Engineer: What surface of the target does this nanobody cover?

Analyst: The target is a polyketide cyclase from Fusobacterium. The binder covers a largely hydrophobic helical stretch, along with a neighbouring strand and polar loops.

Engineer: The target sequence is: MIFSIEKTFDFDIKIVWNVITNFKKYHWRSELSRVDIINEKEFIEVTKDGYLTNFKIIKEEKFKYLEFKINNSNLEGYWKGEFLVENGKTKIKFVEDLKAKKTWLTPILKIYVKRQQKIYMKNLEKYLYENVNKLGV

The starting binder is: QVQLVESGGGLVQAGGSLRLSCAASGFTFRYFMIYWYRQAPGKEREWVAAIFDDDDDTEYADSVKGRFTISRDNAKNTVYLQMNSLKPEDTAVYYCYVLLQDDYWGQGTQVTVSA

Computed backbone of the complex, before any changes:
Amino acid sequence: MIFSIEKTFDFDIKIVWNVITNFKKYHWRSELSRVDIINEKEFIEVTKDGYLTNFKIIKEEKFKYLEFKINNSNLEGYWKGEFLVENGKTKIKFVEDLKAKKTWLTPILKIYVKRQQKIYMKNLEKYLYENVNKLGV
Amino acid sequence: QVQLVESGGGLVQAGGSLRLSCAASGFTFRYFMIYWYRQAPGKEREWVAAIFDDDDDTEYADSVKGRFTISRDNAKNTVYLQMNSLKPEDTAVYYCYVLLQDDYWGQGTQVTVSA
């Protein structure tokens, strides 16, 4: 199943890219308790209730494109992010191609993913605009 | 310990109404989406309704849209399913569901709709 979200930010693409790709600085993510860096291409996100999701970087084109393989006990697939400069602003396009591992999750997968994307985008927007002076380098 | 306890099932005539409750404990209720599922005899569990955690948005299966209403009371750690205009096809065991680290289901409550 394919899910997508787009959002435009009034920030330089380098700033948006650096916030999204700095996995160690995850405090702006409301659902996370920590991120465990495994190596240059792998990290684990741990939720506040201790749930683990494994991410493996498949492709990275700095300031342009990022692709992860995603795996946890409920779903697996790919996350793809495109970064574009549009009218002096940064447009991001996230595409997730996911499969439920449990039969009862299949009918609700869309709802679940939409919630996760919505929270992510709300957290990102809040962080960028609340820290505009600090991030303006 | 995570627990979900459904109640409010029963026998009702077609066109009638029932209100189901799901009492939750053992987790921080207000931070999680809660789902209702149902299972008719000899069928797989099917999704019925969902309620979001952050803005109380709702989603419904097409078969129940306009007839069923999901709601939550975070002070009471309880989710409700208001079922109106009930049909014999709505006869099933109704389950409350939450996805945390693991899947958590209630024991279910029987709803029987007679013609």

Analyst: Numbering runs sequentially along each chain, without an antibody scheme. All structures and effects on binding here are computed predictions, not measurements. Each variant is made from the best design so far, the template, and compared with it.

Engineer: Take M33W, F52L and L99V. Binder M33 in CDR1 and F52 in CDR2 rest against target I111 and R115, and L99 in CDR3 against target N74 and L105. Is predicted binding worse or better?

Analyst: Better, so this becomes the template. W33 meets target Y112 and R115, L52 keeps R115, and V99 only grazes its partners. The salt bridge to R115 passes from binder D53 to D57. The helix may fit better, but no edit can be credited alone.

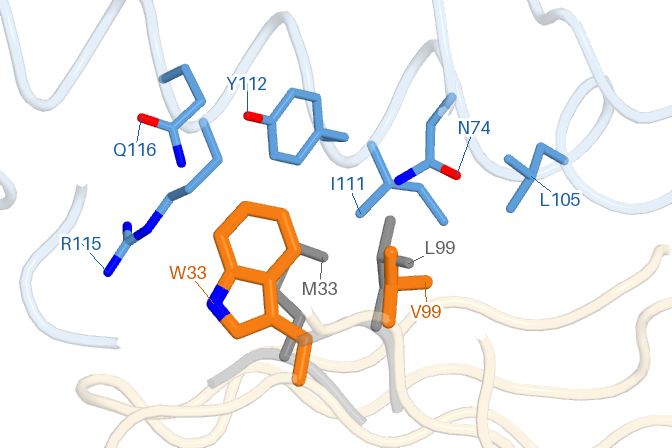
M33W and L99V near target N74, L105, I111, Y112 and R115, with old side chains gray, new ones orange and target residues blue. Each close-up shows one of several predicted models, with close polar atoms joined by dashes; a bond that most other predictions lack is treated as absent in the text.

Engineer: Binder F29 has no stable contact, and Q101 lies against target Y51. With F29S and Q101N, is modelled binding tighter or looser?

Analyst: Tighter, and both edits carry forward. S29 hydrogen-bonds to target D49 through side chain and backbone. N101 keeps Y51 and adds hydrogen bonds to target S73 and the backbone of G50 and L52. Short polar side chains seem to suit this polar edge.

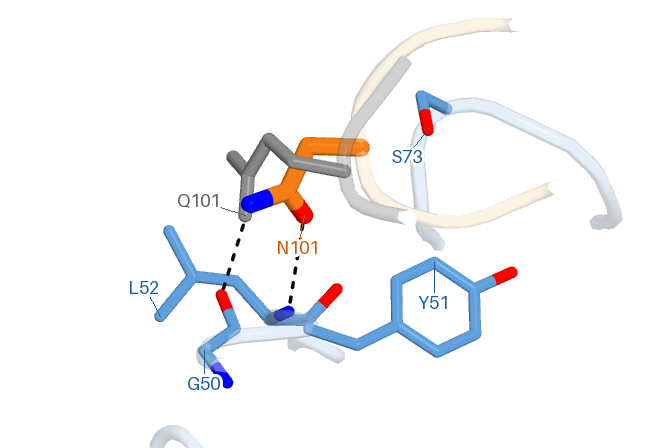
Q101N beside target G50, Y51, L52 and S73.

Engineer: Binder D54 forms a salt bridge with target R115, while Y97 hydrogen-bonds to target W104 and touches it and L105. Are D54Y and Y97W expected to weaken binding?

Analyst: Yes, greatly. Y54 makes no lasting contact, W97 leaves W104 for L105 and I108, and the binder shifts. Losing either polar link could contribute.

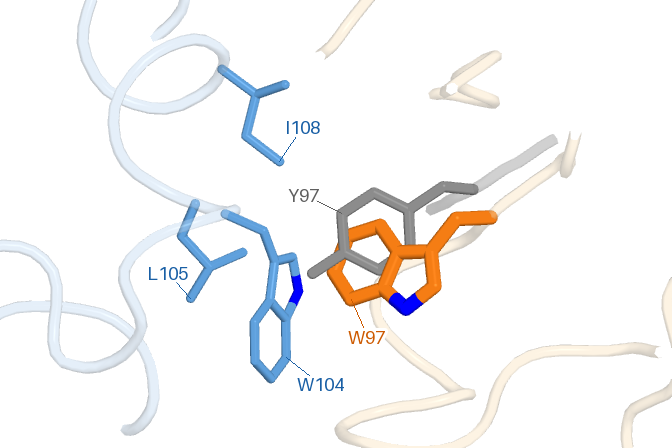
Y97W with target W104, L105 and I108.

Engineer: D54S also replaces that bridging aspartate, and V99P changes a residue touching target N74 and L105. Is predicted binding worse or better with the pair?

Analyst: Better, making this the template. S54 has no stable contact, P99 sits against L105, and binder T28 gains a hydrogen bond to the backbone of target K48. Proline may steady CDR3, and the salt bridge appears dispensable.

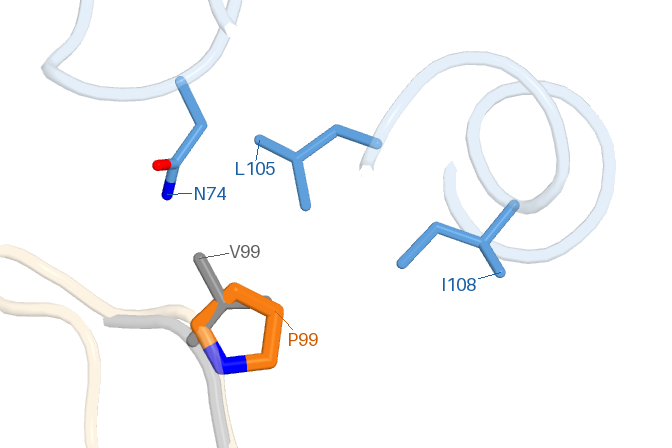
V99P near target N74, L105 and I108.

Engineer: Binder Y35 leans on target I108, and D57 brushes target R115. Do Y35D and D57Y make modelled binding tighter or looser?

Analyst: Much looser. Y57 reaches target I111 and R115, but D35 loses I108, the binder shifts, and its W33 leaves I111 and R115. A charge facing the hydrophobic helix is a plausible cause.

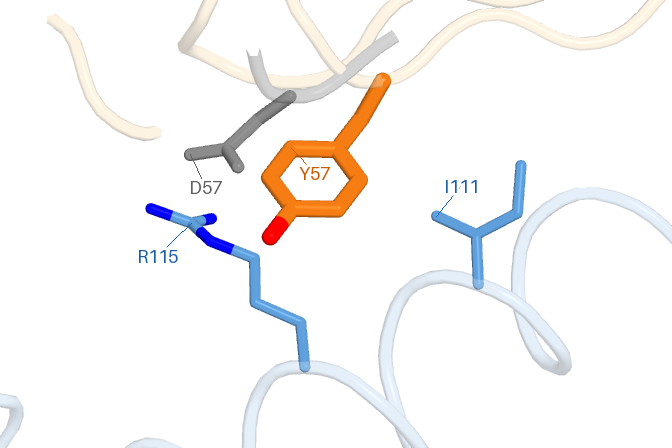
D57Y beside target I111 and R115.

Engineer: Binder W33 contacts target I111, Y112 and R115, while D53 has no regular partner. Should we expect worse binding from W33N with D53G?

Analyst: No, the prediction is about equal, and the template stays. N33 only skims Y112, as G53 does R115. Binder L52 picks up target I111 and binder L100 picks up D49, which may compensate.

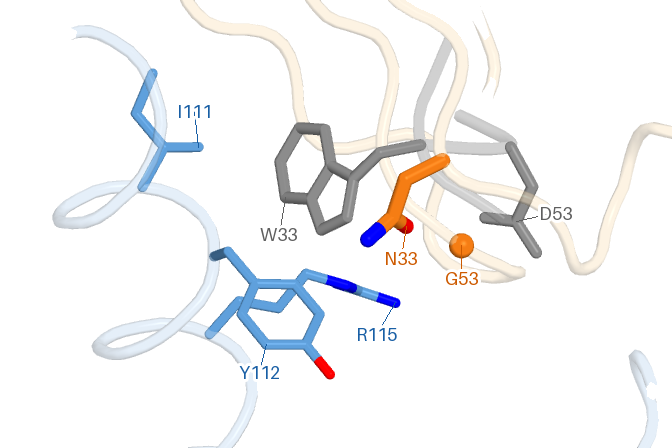
W33N and D53G with target I111, Y112 and R115.

Engineer: Consider S29G, Y35K and D57E. Binder S29 touches target K48 and hydrogen-bonds to D49, Y35 meets target I108, and D57 grazes R115. Is predicted binding worse or better?

Analyst: Far worse. The binder cannot be placed reliably, so its contacts are unknown. Removing the serine hydroxyl and putting a charge by I108 could both hurt.

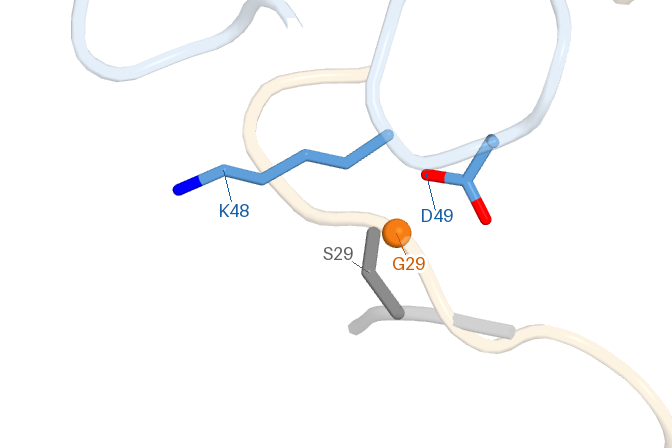
S29G near target K48 and D49, with the variant laid onto the template's pose.

Engineer: Y35I and P99A change the residues against target I108 and L105, respectively. Is the modelled grip tighter or looser?

Analyst: Looser. Both replacements keep those partners, so the contacts don't explain it.

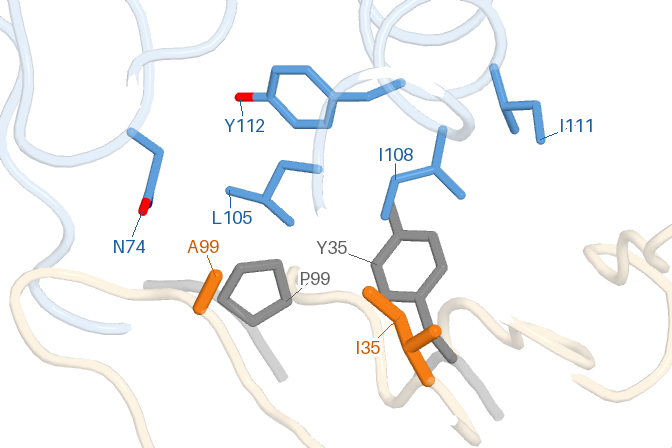
P99A and Y35I among target N74, L105, I108, I111 and Y112.

Engineer: Binder T28 hydrogen-bonds to target K48 and D49, and D53 has no stable contact. Is a variant with T28P and D53G predicted to bind worse?

Analyst: Yes, far worse. Neither new residue engages the target, binder S29 loses its bonds to D49, and P99 leaves target L105. Proline lacks both threonine's hydroxyl and a backbone NH, which probably undermines this loop's hold.

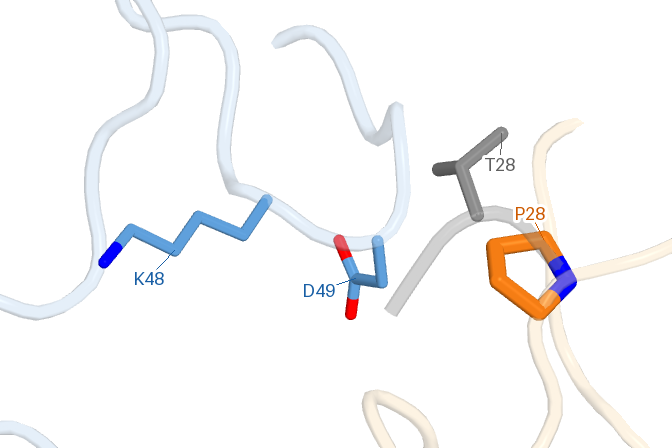
T28P beside target K48 and D49.

Engineer: Now pair T28P, at that same hydrogen-bonding position, with P99V, where proline touches target L105. Is computed binding worse or better?

Analyst: Worse. P28 touches target D49 without hydrogen bonds, and V99 meets N74 and L105. Binder S29 keeps its bonds here, perhaps explaining the smaller loss.

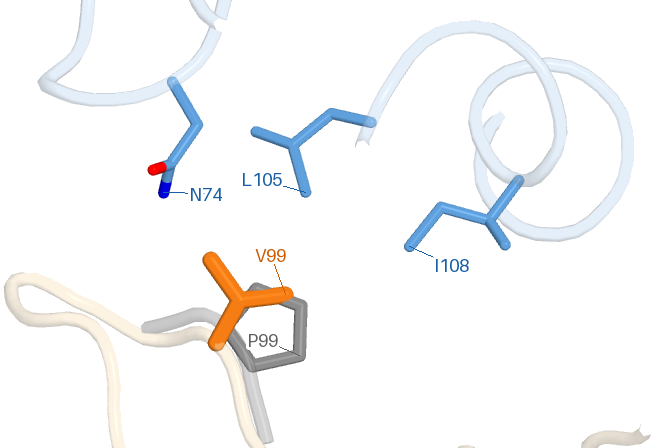
P99V with target N74, L105 and I108.

Engineer: What about T28P, D53G and S54D? Of these binder residues, only T28 holds the target, at K48 and D49. Is predicted binding tighter or looser?

Analyst: Much looser. None of the new residues makes a lasting contact, and binder S29 again loses its bonds to D49, and P99 its contact with L105. Restoring D54 does not rescue the other two edits.

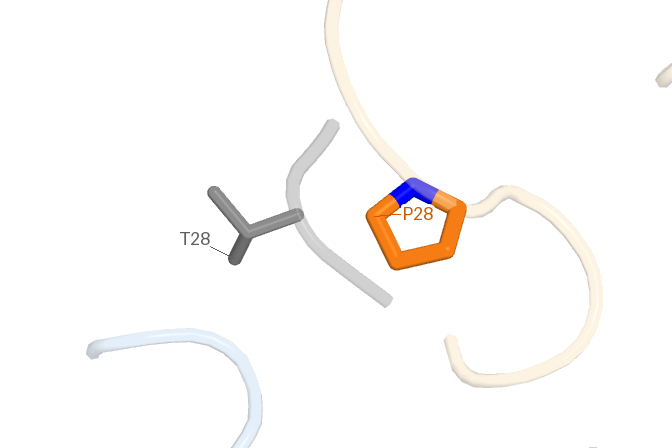
T28P with the old binder laid onto the new pose and no target residue near enough to draw.

Engineer: Binder F27 brushes target D49, and Y97 engages target W104 and L105. Are F27Y and Y97Q expected to weaken binding?

Analyst: Yes, severely, and no trustworthy placement emerges. Glutamine probably cannot replace tyrosine's ring against W104, though F27Y may contribute.

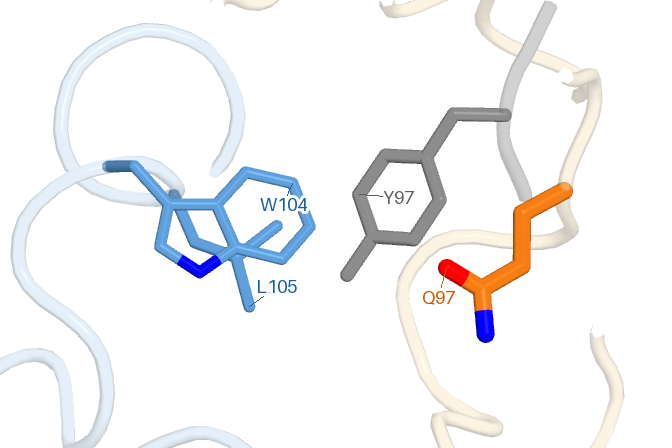
Y97Q near target W104 and L105.

Engineer: Binder Y31 grazes target D49. L100 lies against target Y51, and its backbone hydrogen-bonds to S73 and N74. Is modelled binding worse or better with Y31H and L100F?

Analyst: Far worse. H31 still grazes D49, while F100 trades leucine's partners for D49. Binder T28 loses its bond to target K48, and S29 its bonds to D49. The larger ring may disturb how CDR1 and CDR3 sit together.

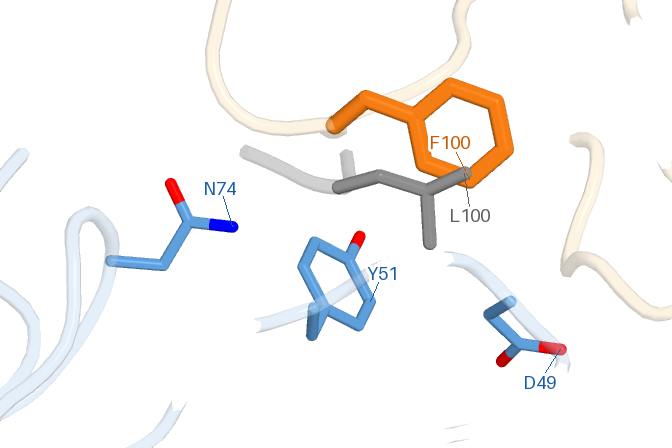
L100F with target D49, Y51 and N74.

Engineer: Take R30P, W33N and P99V. Binder R30 has no stable partner, W33 covers target I111, Y112 and R115, and P99 touches L105. Is predicted binding tighter or looser?

Analyst: Looser. N33 only skims Y112 and R115, V99 meets target N74 and L105, and binder L100 loses its bond to S73. W33N is tolerated alongside D53G, so suspicion falls more on P99V or R30P.

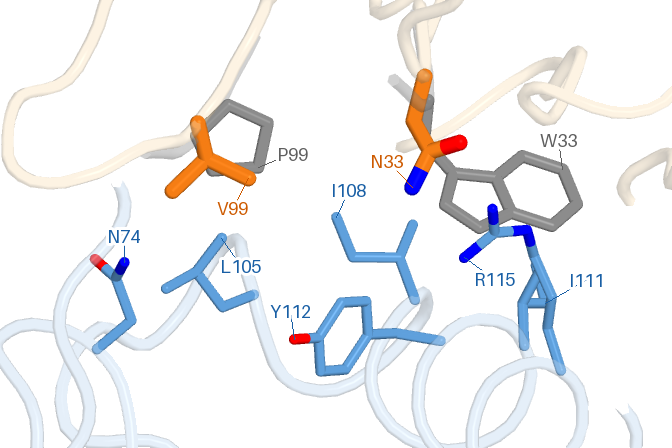
P99V and W33N near target N74, L105, I111, Y112 and R115.

Engineer: Binder F32 rests on target D49, while N101 touches target Y51 and hydrogen-bonds to G50, L52 and S73. Are F32W and N101E predicted to bind worse?

Analyst: Yes, much worse. W32 hardly reaches D49, E101 keeps only target Y51 and L52, and binder L100 loses Y51. Glutamate is longer and lacks asparagine's side-chain hydrogen-bond donor, so it probably suits this strand poorly.

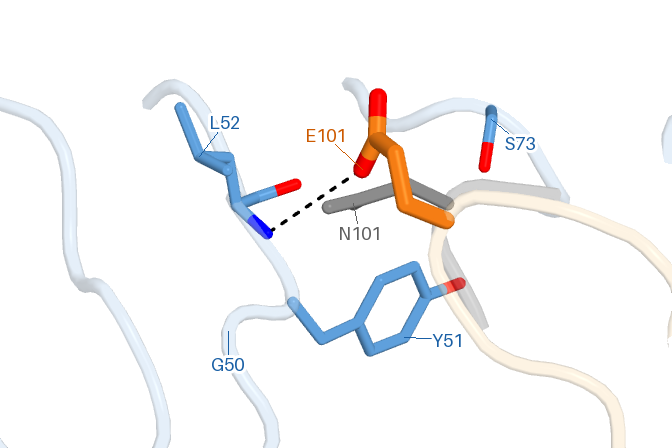
N101E beside target G50, Y51, L52 and S73.

Engineer: Y31E changes the residue brushing target D49, and L100W the one holding target Y51, S73 and N74. Is computed binding worse or better?

Analyst: Far worse. E31 has no stable contact, and W100 meets D49, keeping only the N74 bond. Binder T28 and S29 lose hydrogen bonds again, consistent with excess bulk at 100, although position 31 also changes both times.

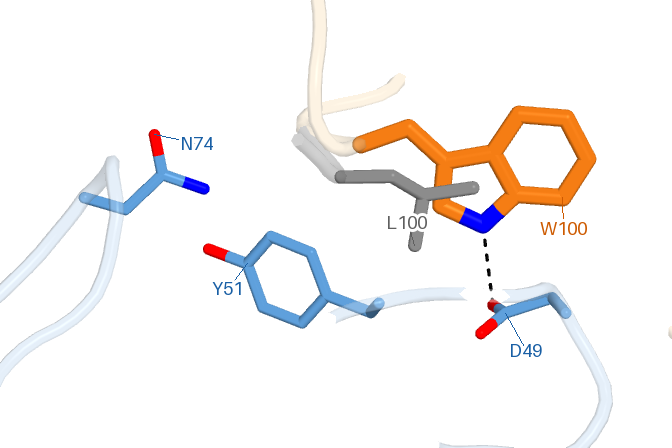
L100W near target D49, Y51 and N74.

Engineer: Consider S29K, Y97G and L100F. Binder S29 holds target K48 and D49, Y97 holds W104 and L105, and L100 holds Y51, S73 and N74. Is binding expected to suffer?

Analyst: Yes, greatly. K29 and G97 make no lasting contact, and the binder shifts. F100 finds target Y51, N74, L109 and Y112, but binder Y37 loses its bond to the W104 backbone. The new packing apparently cannot replace the lost anchors.

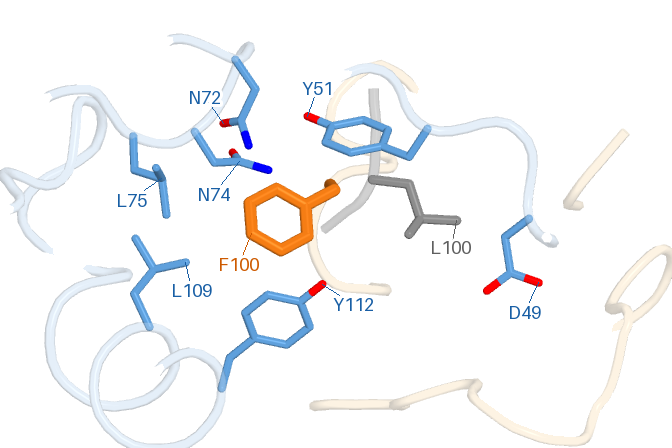
L100F among target D49, Y51, N74, L109 and Y112.

Engineer: Which design is best overall?

Analyst: The template carrying F29S, M33W, F52L, D54S, L99P and Q101N. It is predicted to bind far better than the start, with a confidently modelled interface. Its sequence is: QVQLVESGGGLVQAGGSLRLSCAASGFTSRYFWIYWYRQAPGKEREWVAAILDSDDDTEYADSVKGRFTISRDNAKNTVYLQMNSLKPEDTAVYYCYVPLNDDYWGQGTQVTVSA

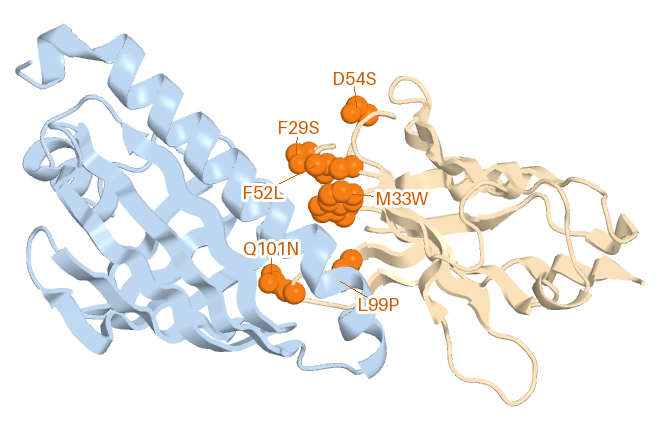
The final complex, with the target pale blue, the binder pale orange and side chains that differ from the start as orange spheres.

Engineer: What does this target want from a binder?

Analyst: The predictions favor hydrophobic cover for the helical stretch. Binder Y37, Y97 and W105 surround target W104, P99 meets L105, and Y35 and W47 cover I108, while binder D103 pairs with target K102 nearby. Binder W33 and L52 lie against target R115, though position 33 appears more forgiving.

Along the loops and strand, they favor hydrogen bonds from small polar residues: binder T28 and S29 at target K48 and D49, and binder N101 at the strand backbone, with L100 against target Y51.

Because the edits come in groups, individual blame is uncertain. Still, the predictions argue against proline at binder position 28, a charge at 35, replacing Y97 or P99, large aromatics at 100 and glutamate at 101.